# Designing a nanobody against a Pontibacter DUF3471 protein

The target is a DUF3471 domain-containing protein from Pontibacter aydingkolensis, and the sequence used here may be just one domain of it.

Target sequence: MRTNATQLARYAGEYQVAPKMSFIVKVNGSQLFVEAPGQDKFEVFPEAEDKLFVKVAPAQVTFEKDENGQIAKMNLHHGGRAMPAKKIN

Starting nanobody (VHH): QVQLVETGGGLVQPGGSLKLSCAASGSNVDDYIMGWYRQAPGKQRELVATMFGDLTLYSEDSVKGRFTISRDNAKNTVYLQMNSLKPEDTAVYYCNARDTPDPDLDYWGQGTQVTVSS

The two are predicted to dock like this:
């Protein structure tokens, strides 16, 4: 799987779980970070197209595209459950 | 649907500790974003901490390092461990369960009073 900085940049944005409860996805060079509100950020690493994993925990992040190919949604997978978050920026 | 009952509130001196419990029934707490809110007299209700499964999602800056949200799946119960309590922590504490497919749908407990006073 090959993912470059331009492809990672498409994931950047704010993904809202609930009012005032959002994940912020940021790109720093070839690294992608996910920040929970009021929490430490954690780095995610590509595993497949639109699928990334967290090395320090049993968690994965997937991204979904809309009909125009734009990233519209993120899912946090943890404990056999998925928590969807809609891209709002 | 889920029903939530908070317990563990009370009167405590500054610097003291309390552990709040939120017993859930009707649904598994791991299927919700579970959270603690508080409302001080004359203030709006504010978010204190949330978790999804065993993952802490949010802790308010003023309580970081002092309050810890956790849960016990076997008891279907969510906790708020409150340490180094201050008078400013005085409030009614509410448990909340927020649906993840529809996060505008949430459920509340009745609240438990925490009073921090000399």

Residues are numbered sequentially along each chain, without an antibody numbering scheme. The target's site includes strand residues Val17, Ala18, Met21, Phe23, Leu76, His78 and Arg81 to Pro84, along with loop residues Pro19, Lys20 and Ala36 to Gln39. Much of this surface is nonpolar, with some polar and basic side chains among the rest.

Every structure and outcome here is a computer prediction, and none has been measured. Each variant is built on the best design so far, called the reference, and compared with it. Edits always refer to the binder.

## The CDR2 face and the edges of CDR3

Does p.Asp54Gln + p.Asp104Trp raise binding? It doesn't; predicted binding is about flat. In CDR2, Asp54 hydrogen-bonds to the target's His78, and Gln54 does so through its backbone. In CDR3, Asp104 has no steady contact, whereas Trp104 lies against the target's Gln16, Ala18 and Pro19 and bonds to the backbone of Val17. Other contacts come and go, including a loss between binder Leu57 and target Met83. The added contacts bring no net benefit, so the starting design remains the reference.

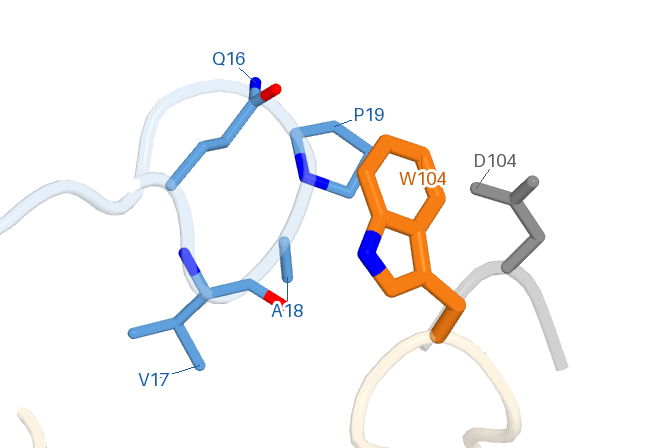
The p.Asp104Trp edit beside target Gln16, Val17, Ala18 and Pro19, with the old side chain in gray, the new one in orange and target residues in blue. Dashes in these pictures mark polar contacts in a single prediction; only those that persist from model to model count as bonds in the text.

Would p.Leu57Gly + p.Tyr58Val strengthen the binder's grip? No, the predicted grip weakens. In the reference's CDR2, Leu57 rests on the target's Phe23 and Met83, and Tyr58 on Pro37. The model cannot place the variant reliably. Shrinking both side chains probably removes useful nonpolar surface, though either edit could be responsible.

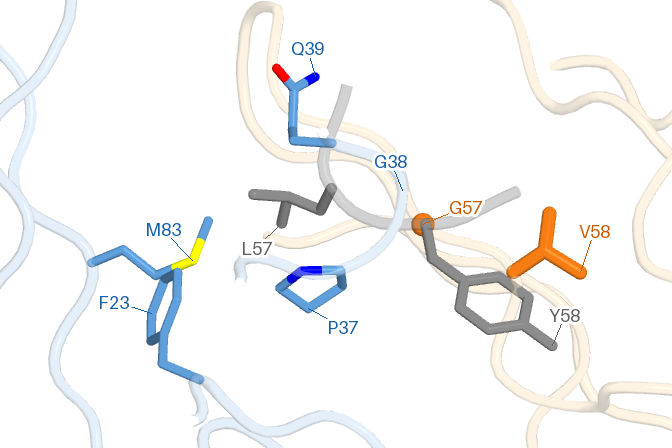
The p.Leu57Gly + p.Tyr58Val edits with target Phe23, Pro37, Gly38, Gln39 and Met83.

Should p.Phe52Met + p.Asp104Tyr be considered a gain-of-binding variant? No, it is predicted to lose a great deal of binding. Phe52, in CDR2, covers the target's Arg81, Ala82 and Met83, while Asp104 holds nothing steadily. No dependable pose emerges for the variant. A flexible methionine may be a poor substitute for a flat ring, but the tyrosine cannot be cleared of blame.

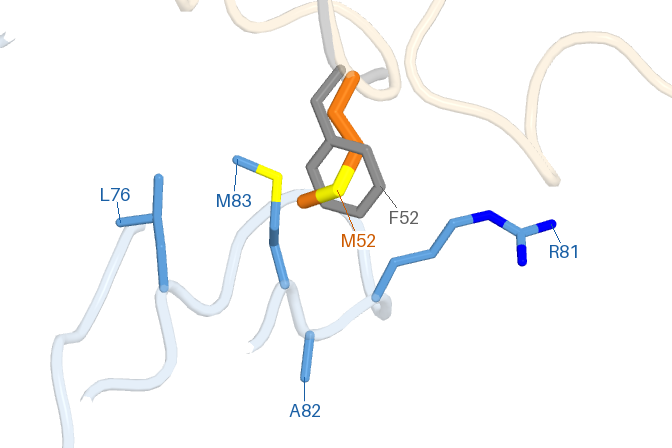
The p.Phe52Met edit with target Leu76, Arg81, Ala82 and Met83.

Does p.Leu57His + p.Asp104Asn raise binding? It doesn't; it lowers predicted binding sharply, and the pose is uncertain. Histidine brings a polar ring to the position that faces the target's oily Phe23 and Met83. That mismatch seems the likelier cause, since the other edit is a modest change to a residue with no lasting contact.

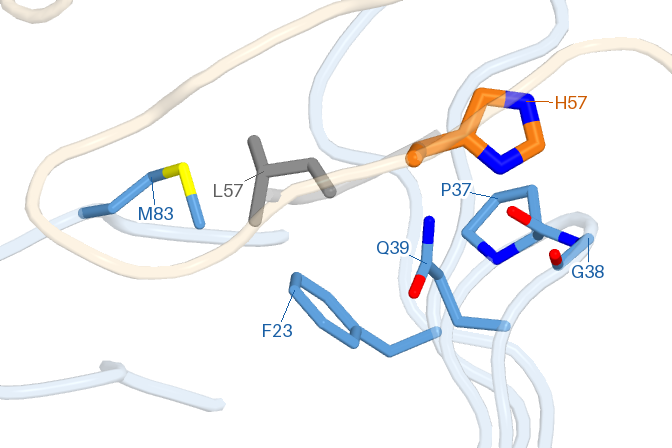
The p.Leu57His edit, laid onto the reference's pose, with target Phe23, Pro37, Gly38, Gln39 and Met83.

Would p.Tyr58Gln tighten the hold on the target? No, the modelled hold is weaker, with no convincing pose. This lone edit shows that position 58 matters in its own right. Aromatic rings pair well with proline, and glutamine presumably cannot replace the tyrosine's fit against the target's Pro37.

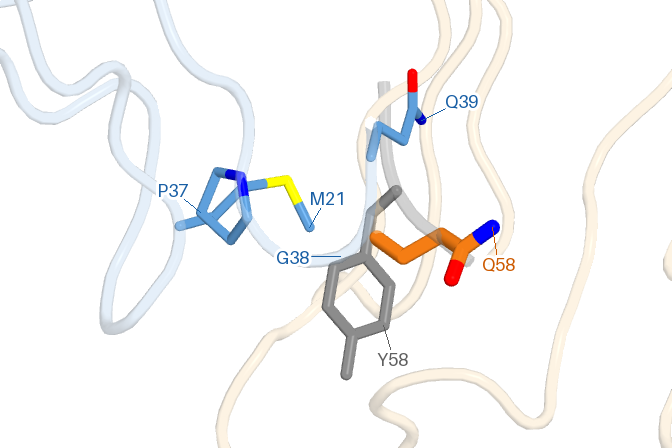
The p.Tyr58Gln edit with target Met21, Pro37, Gly38 and Gln39.

Should p.Thr56Asn + p.Thr100Trp count as a gain? No, it loses predicted binding. Thr56 in CDR2 only grazes the target's Gln39, and Thr100 in CDR3 just reaches Ala82, Met83 and Pro84. Tryptophan may be too bulky for that space, but without a trustworthy pose the contacts cannot settle the cause.

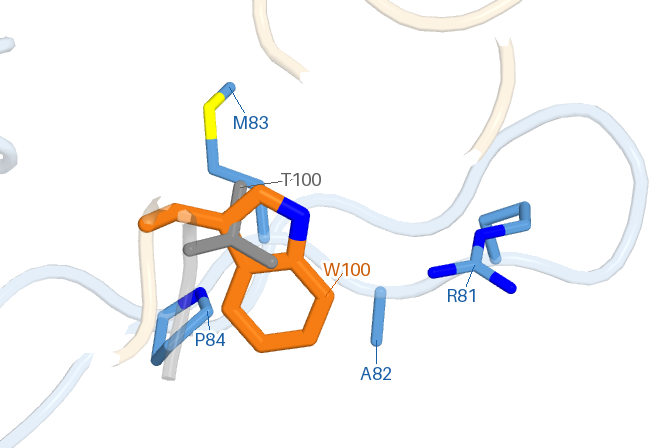
The p.Thr100Trp edit with target Arg81, Ala82, Met83 and Pro84.

Does p.Leu57Asp + p.Tyr58Arg improve binding? It doesn't; computed binding falls steeply, and the binder finds no clear placement. Two charged side chains replace those that met the target's Phe23, Met83 and Pro37. Burying charges against nonpolar groups costs them their water, which plausibly explains the drop. The starting design is still the reference.

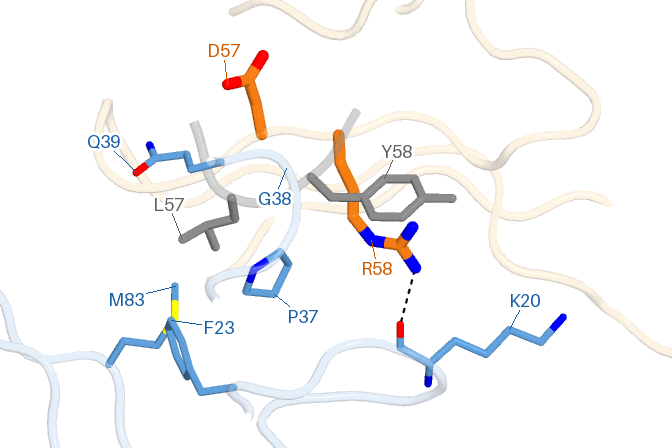
The p.Leu57Asp + p.Tyr58Arg edits with target Lys20, Phe23, Pro37, Gly38, Gln39 and Met83.

## The patch around the target's Arg81 and its neighbours

Would p.Phe52Trp strengthen the grip? Yes, it strengthens predicted binding. Tryptophan keeps phenylalanine's contacts with the target's Arg81, Ala82 and Met83 and also reaches Leu76. Elsewhere, binder Thr56 gains a backbone hydrogen bond to target Gln39, and binder Thr100 settles against target Met83. The larger ring appears to fill this patch more completely. This variant becomes the reference.

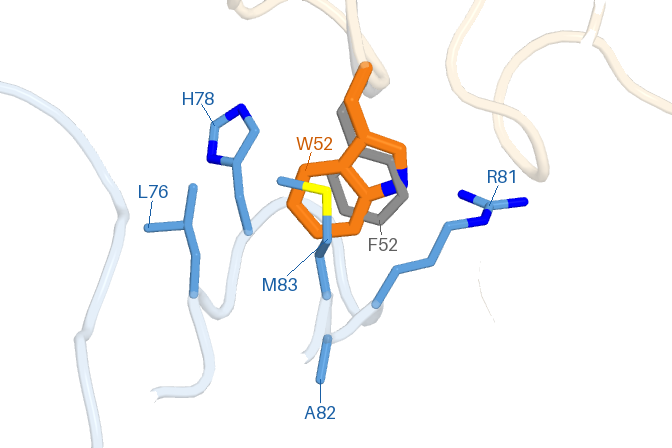
The p.Phe52Trp edit with target Leu76, His78, Arg81, Ala82 and Met83.

Should p.Asp30Ser be considered a gain-of-binding variant? No, it is expected to lose binding. In this reference, Asp30 of CDR1 only brushes the target's Arg81, whereas Ser30 makes a backbone hydrogen bond to it. However, binder Thr100 and Pro103 lose their contacts with target Met83 and Ala18. Those losses, or the removal of a negative charge near arginine, may outweigh the bond.

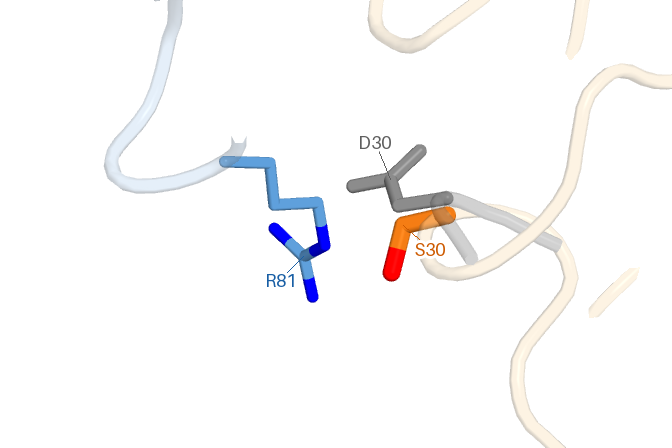
The p.Asp30Ser edit with target Arg81.

Does p.Trp52Val + p.Pro103Tyr raise binding? It doesn't; the prediction is far poorer and offers no reliable pose. Valine is probably too short to span the target's Leu76 and Arg81 to Met83 as tryptophan does. Replacing Pro103 also alters a rigid CDR3 residue that lay on the target's Ala18, so both edits may contribute.

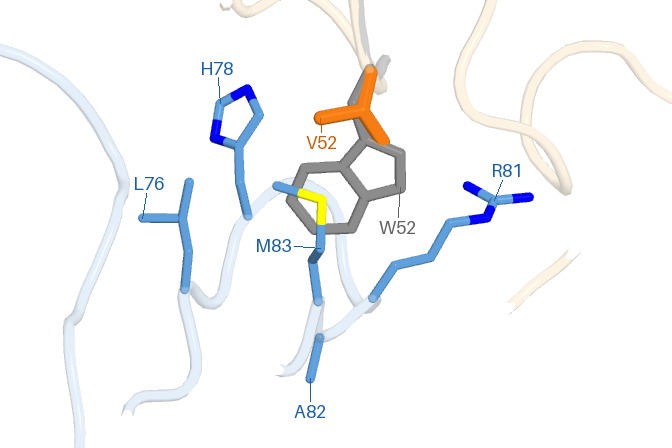
The p.Trp52Val edit, laid onto the reference's pose, with target Leu76, His78, Arg81, Ala82 and Met83.

Would p.Thr50Ile + p.Tyr58Phe give a firmer grip? No, the computed grip loosens. Both CDR2 positions keep their partners, with Ile50 on the target's Met21 and Phe58 on Pro37. Binder Asp30 gains a salt bridge to target Arg81, while binder Thr100 leaves target Met83. These contacts do not clearly explain the decline, but removing two hydroxyl groups for a more hydrophobic face does not pay here.

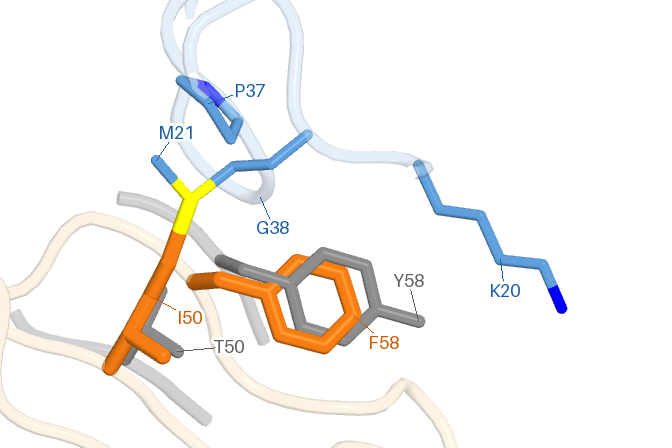
The p.Thr50Ile + p.Tyr58Phe edits with target Lys20, Met21, Pro37 and Gly38.

Should p.Trp52Asp + p.Tyr58Met be counted as a gain? No, predicted binding drops heavily, and the pose is unresolved. The binder gives up two rings, one over the target's Leu76 and Arg81 to Met83, the other on Pro37. Aspartate could in principle attract Arg81, but any such benefit seems too small to repay the lost packing.

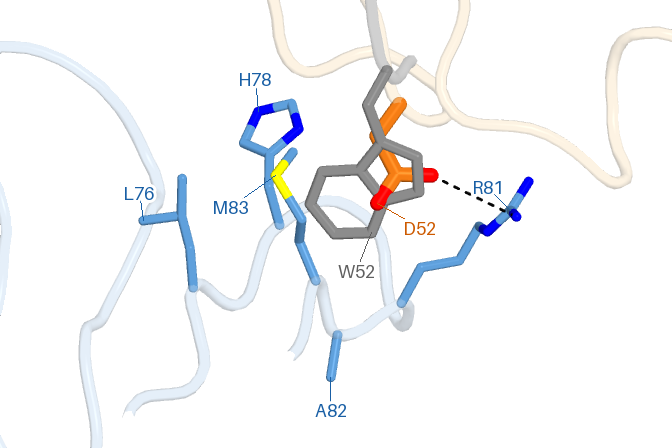
The p.Trp52Asp edit with target Leu76, His78, Arg81, Ala82 and Met83.

Does p.Asn28Ser + p.Trp52Phe increase binding? It doesn't; modelled binding goes down. Asn28 of CDR1 skims the target's Arg81, and Ser28 has no steady partner. Phe52 retains the target's Arg81, Ala82 and Met83 but gives up Leu76, while binder Thr100 slips from target Met83 to Pro84. This fits the earlier advantage of tryptophan, though serine may add to the loss. The reference keeps Trp52.

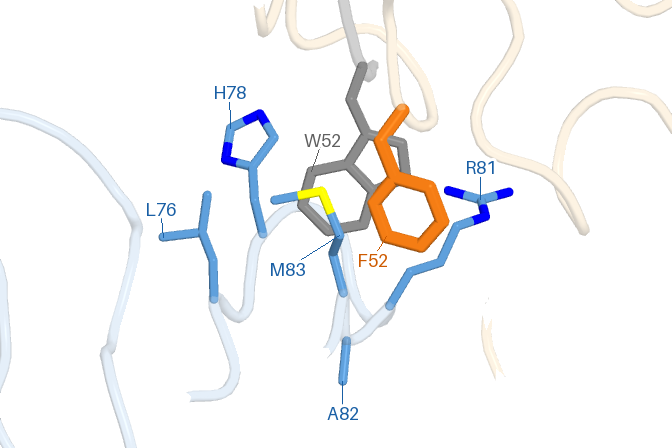
The p.Trp52Phe edit with target Leu76, His78, Arg81, Ala82 and Met83.

## The CDR2 turn and CDR3

Would p.Gly53Val + p.Thr56Ile strengthen the hold? Yes, the predicted hold is stronger. Gly53 has no stable contact, but Val53 leans on the target's His78. Ile56 preserves threonine's backbone hydrogen bond to the target's Gln39, though not its packing there. Binder Tyr58 moves from target Pro37 to Lys20, and binder Pro103 leaves target Ala18. Covering His78 may supply the benefit, but neither edit is tested alone. Both pass into the new reference.

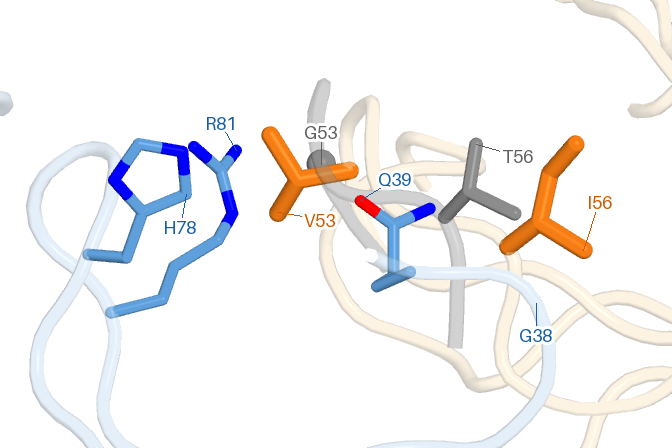
The p.Gly53Val + p.Thr56Ile edits with target Gly38, Gln39, His78 and Arg81.

Should p.Leu57Gln + p.Pro103Gln be considered a gain-of-binding variant? No, it suffers a large predicted loss. Leu57 sits on the target's Met21, Phe23 and Met83, whereas Gln57 makes only a backbone-to-backbone hydrogen bond with Pro37. Gln103 loses proline's faint touch on the target's Val17. The whole pose shifts: binder Leu55 finds target Leu76, and binder Ile56 finds target Phe23 and Pro37, but the binder's backbone bonds to Arg81 and Gln39 and its Tyr58 contact with Lys20 disappear. The shift suggests that leucine helps seat the loop.

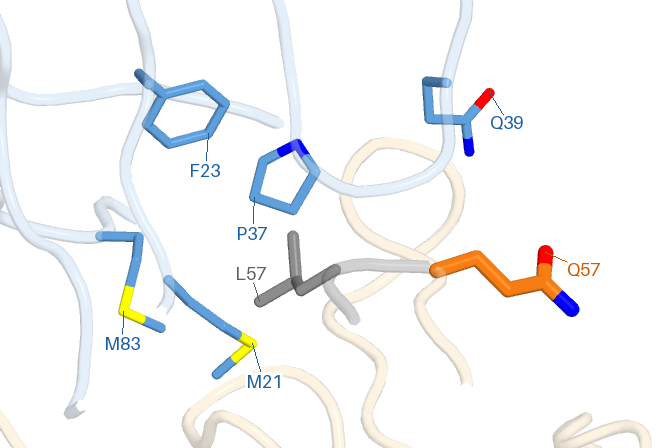
The p.Leu57Gln edit with target Met21, Phe23, Pro37, Gln39 and Met83.

Does p.Thr100Ile + p.Asp106Thr raise binding? It does, according to the model. Thr100 is only in marginal contact with the target's Ala82, Met83 and Pro84 in this reference, while Ile100 packs against Met83 and Pro84. Position 106, also in CDR3, has no steady contact before or after. Binder Ile56 gains target Gly38, and binder Leu57 loses target Met83. Isoleucine's nonpolar fit is the more visible explanation, although removing the charge at 106 could help indirectly. Both edits are kept.

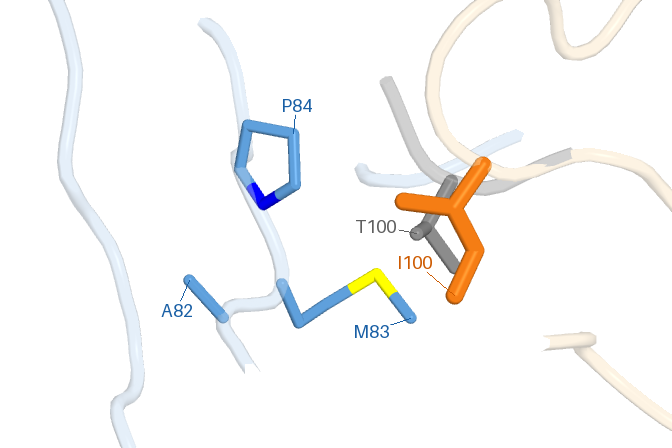
The p.Thr100Ile edit with target Ala82, Met83 and Pro84.

## The whole interface

The best design carries p.Phe52Trp + p.Gly53Val + p.Thr56Ile + p.Thr100Ile + p.Asp106Thr. It is predicted to bind far better than the start, with moderate confidence in the modelled interface.

Final nanobody: QVQLVETGGGLVQPGGSLKLSCAASGSNVDDYIMGWYRQAPGKQRELVATMWVDLILYSEDSVKGRFTISRDNAKNTVYLQMNSLKPEDTAVYYCNARDIPDPDLTYWGQGTQVTVSS

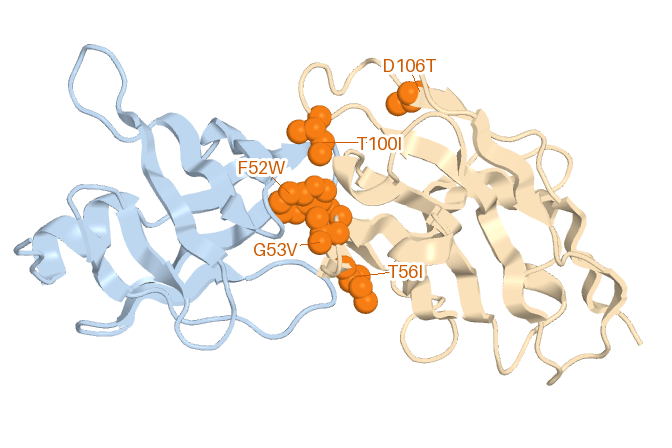
The final complex, with the target in pale blue, the binder in pale orange and the side chains that differ from the start as orange spheres.

The predictions favor an interface carried mainly by CDR2. Binder position 52 does best with a large aromatic: tryptophan finally spans the target's Leu76, His78 and Arg81 to Met83, and it is the only gain traced to a single edit. Position 57 appears to need a nonpolar side chain like leucine against the target's Met21 and Phe23, although every replacement came with a second edit. Position 58 favors tyrosine, which ends up on the target's Lys20.

Around that core, the predictions favor moderately sized, branched nonpolar residues, each introduced as part of a pair: Val53 on the target's His78, Ile56 by Gly38 and Gln39, and Ile100 on Met83 and Pro84. Acidic residues suit the polar edge, where binder Asp30 and Asp31 meet target Arg81, the latter in a salt bridge, and binder Asp54 hydrogen-bonds to target His78.

The same predictions argue against smaller or charged residues at binder position 52, glycine or polar residues at 57, replacing Tyr58, and possibly a bulky ring at 100. Extra contacts or hydrophobicity alone are no guarantee, as the variants carrying Trp104 and Ile50 suggest. What the model appears to reward is a side chain that fits its patch while leaving the core contacts in place.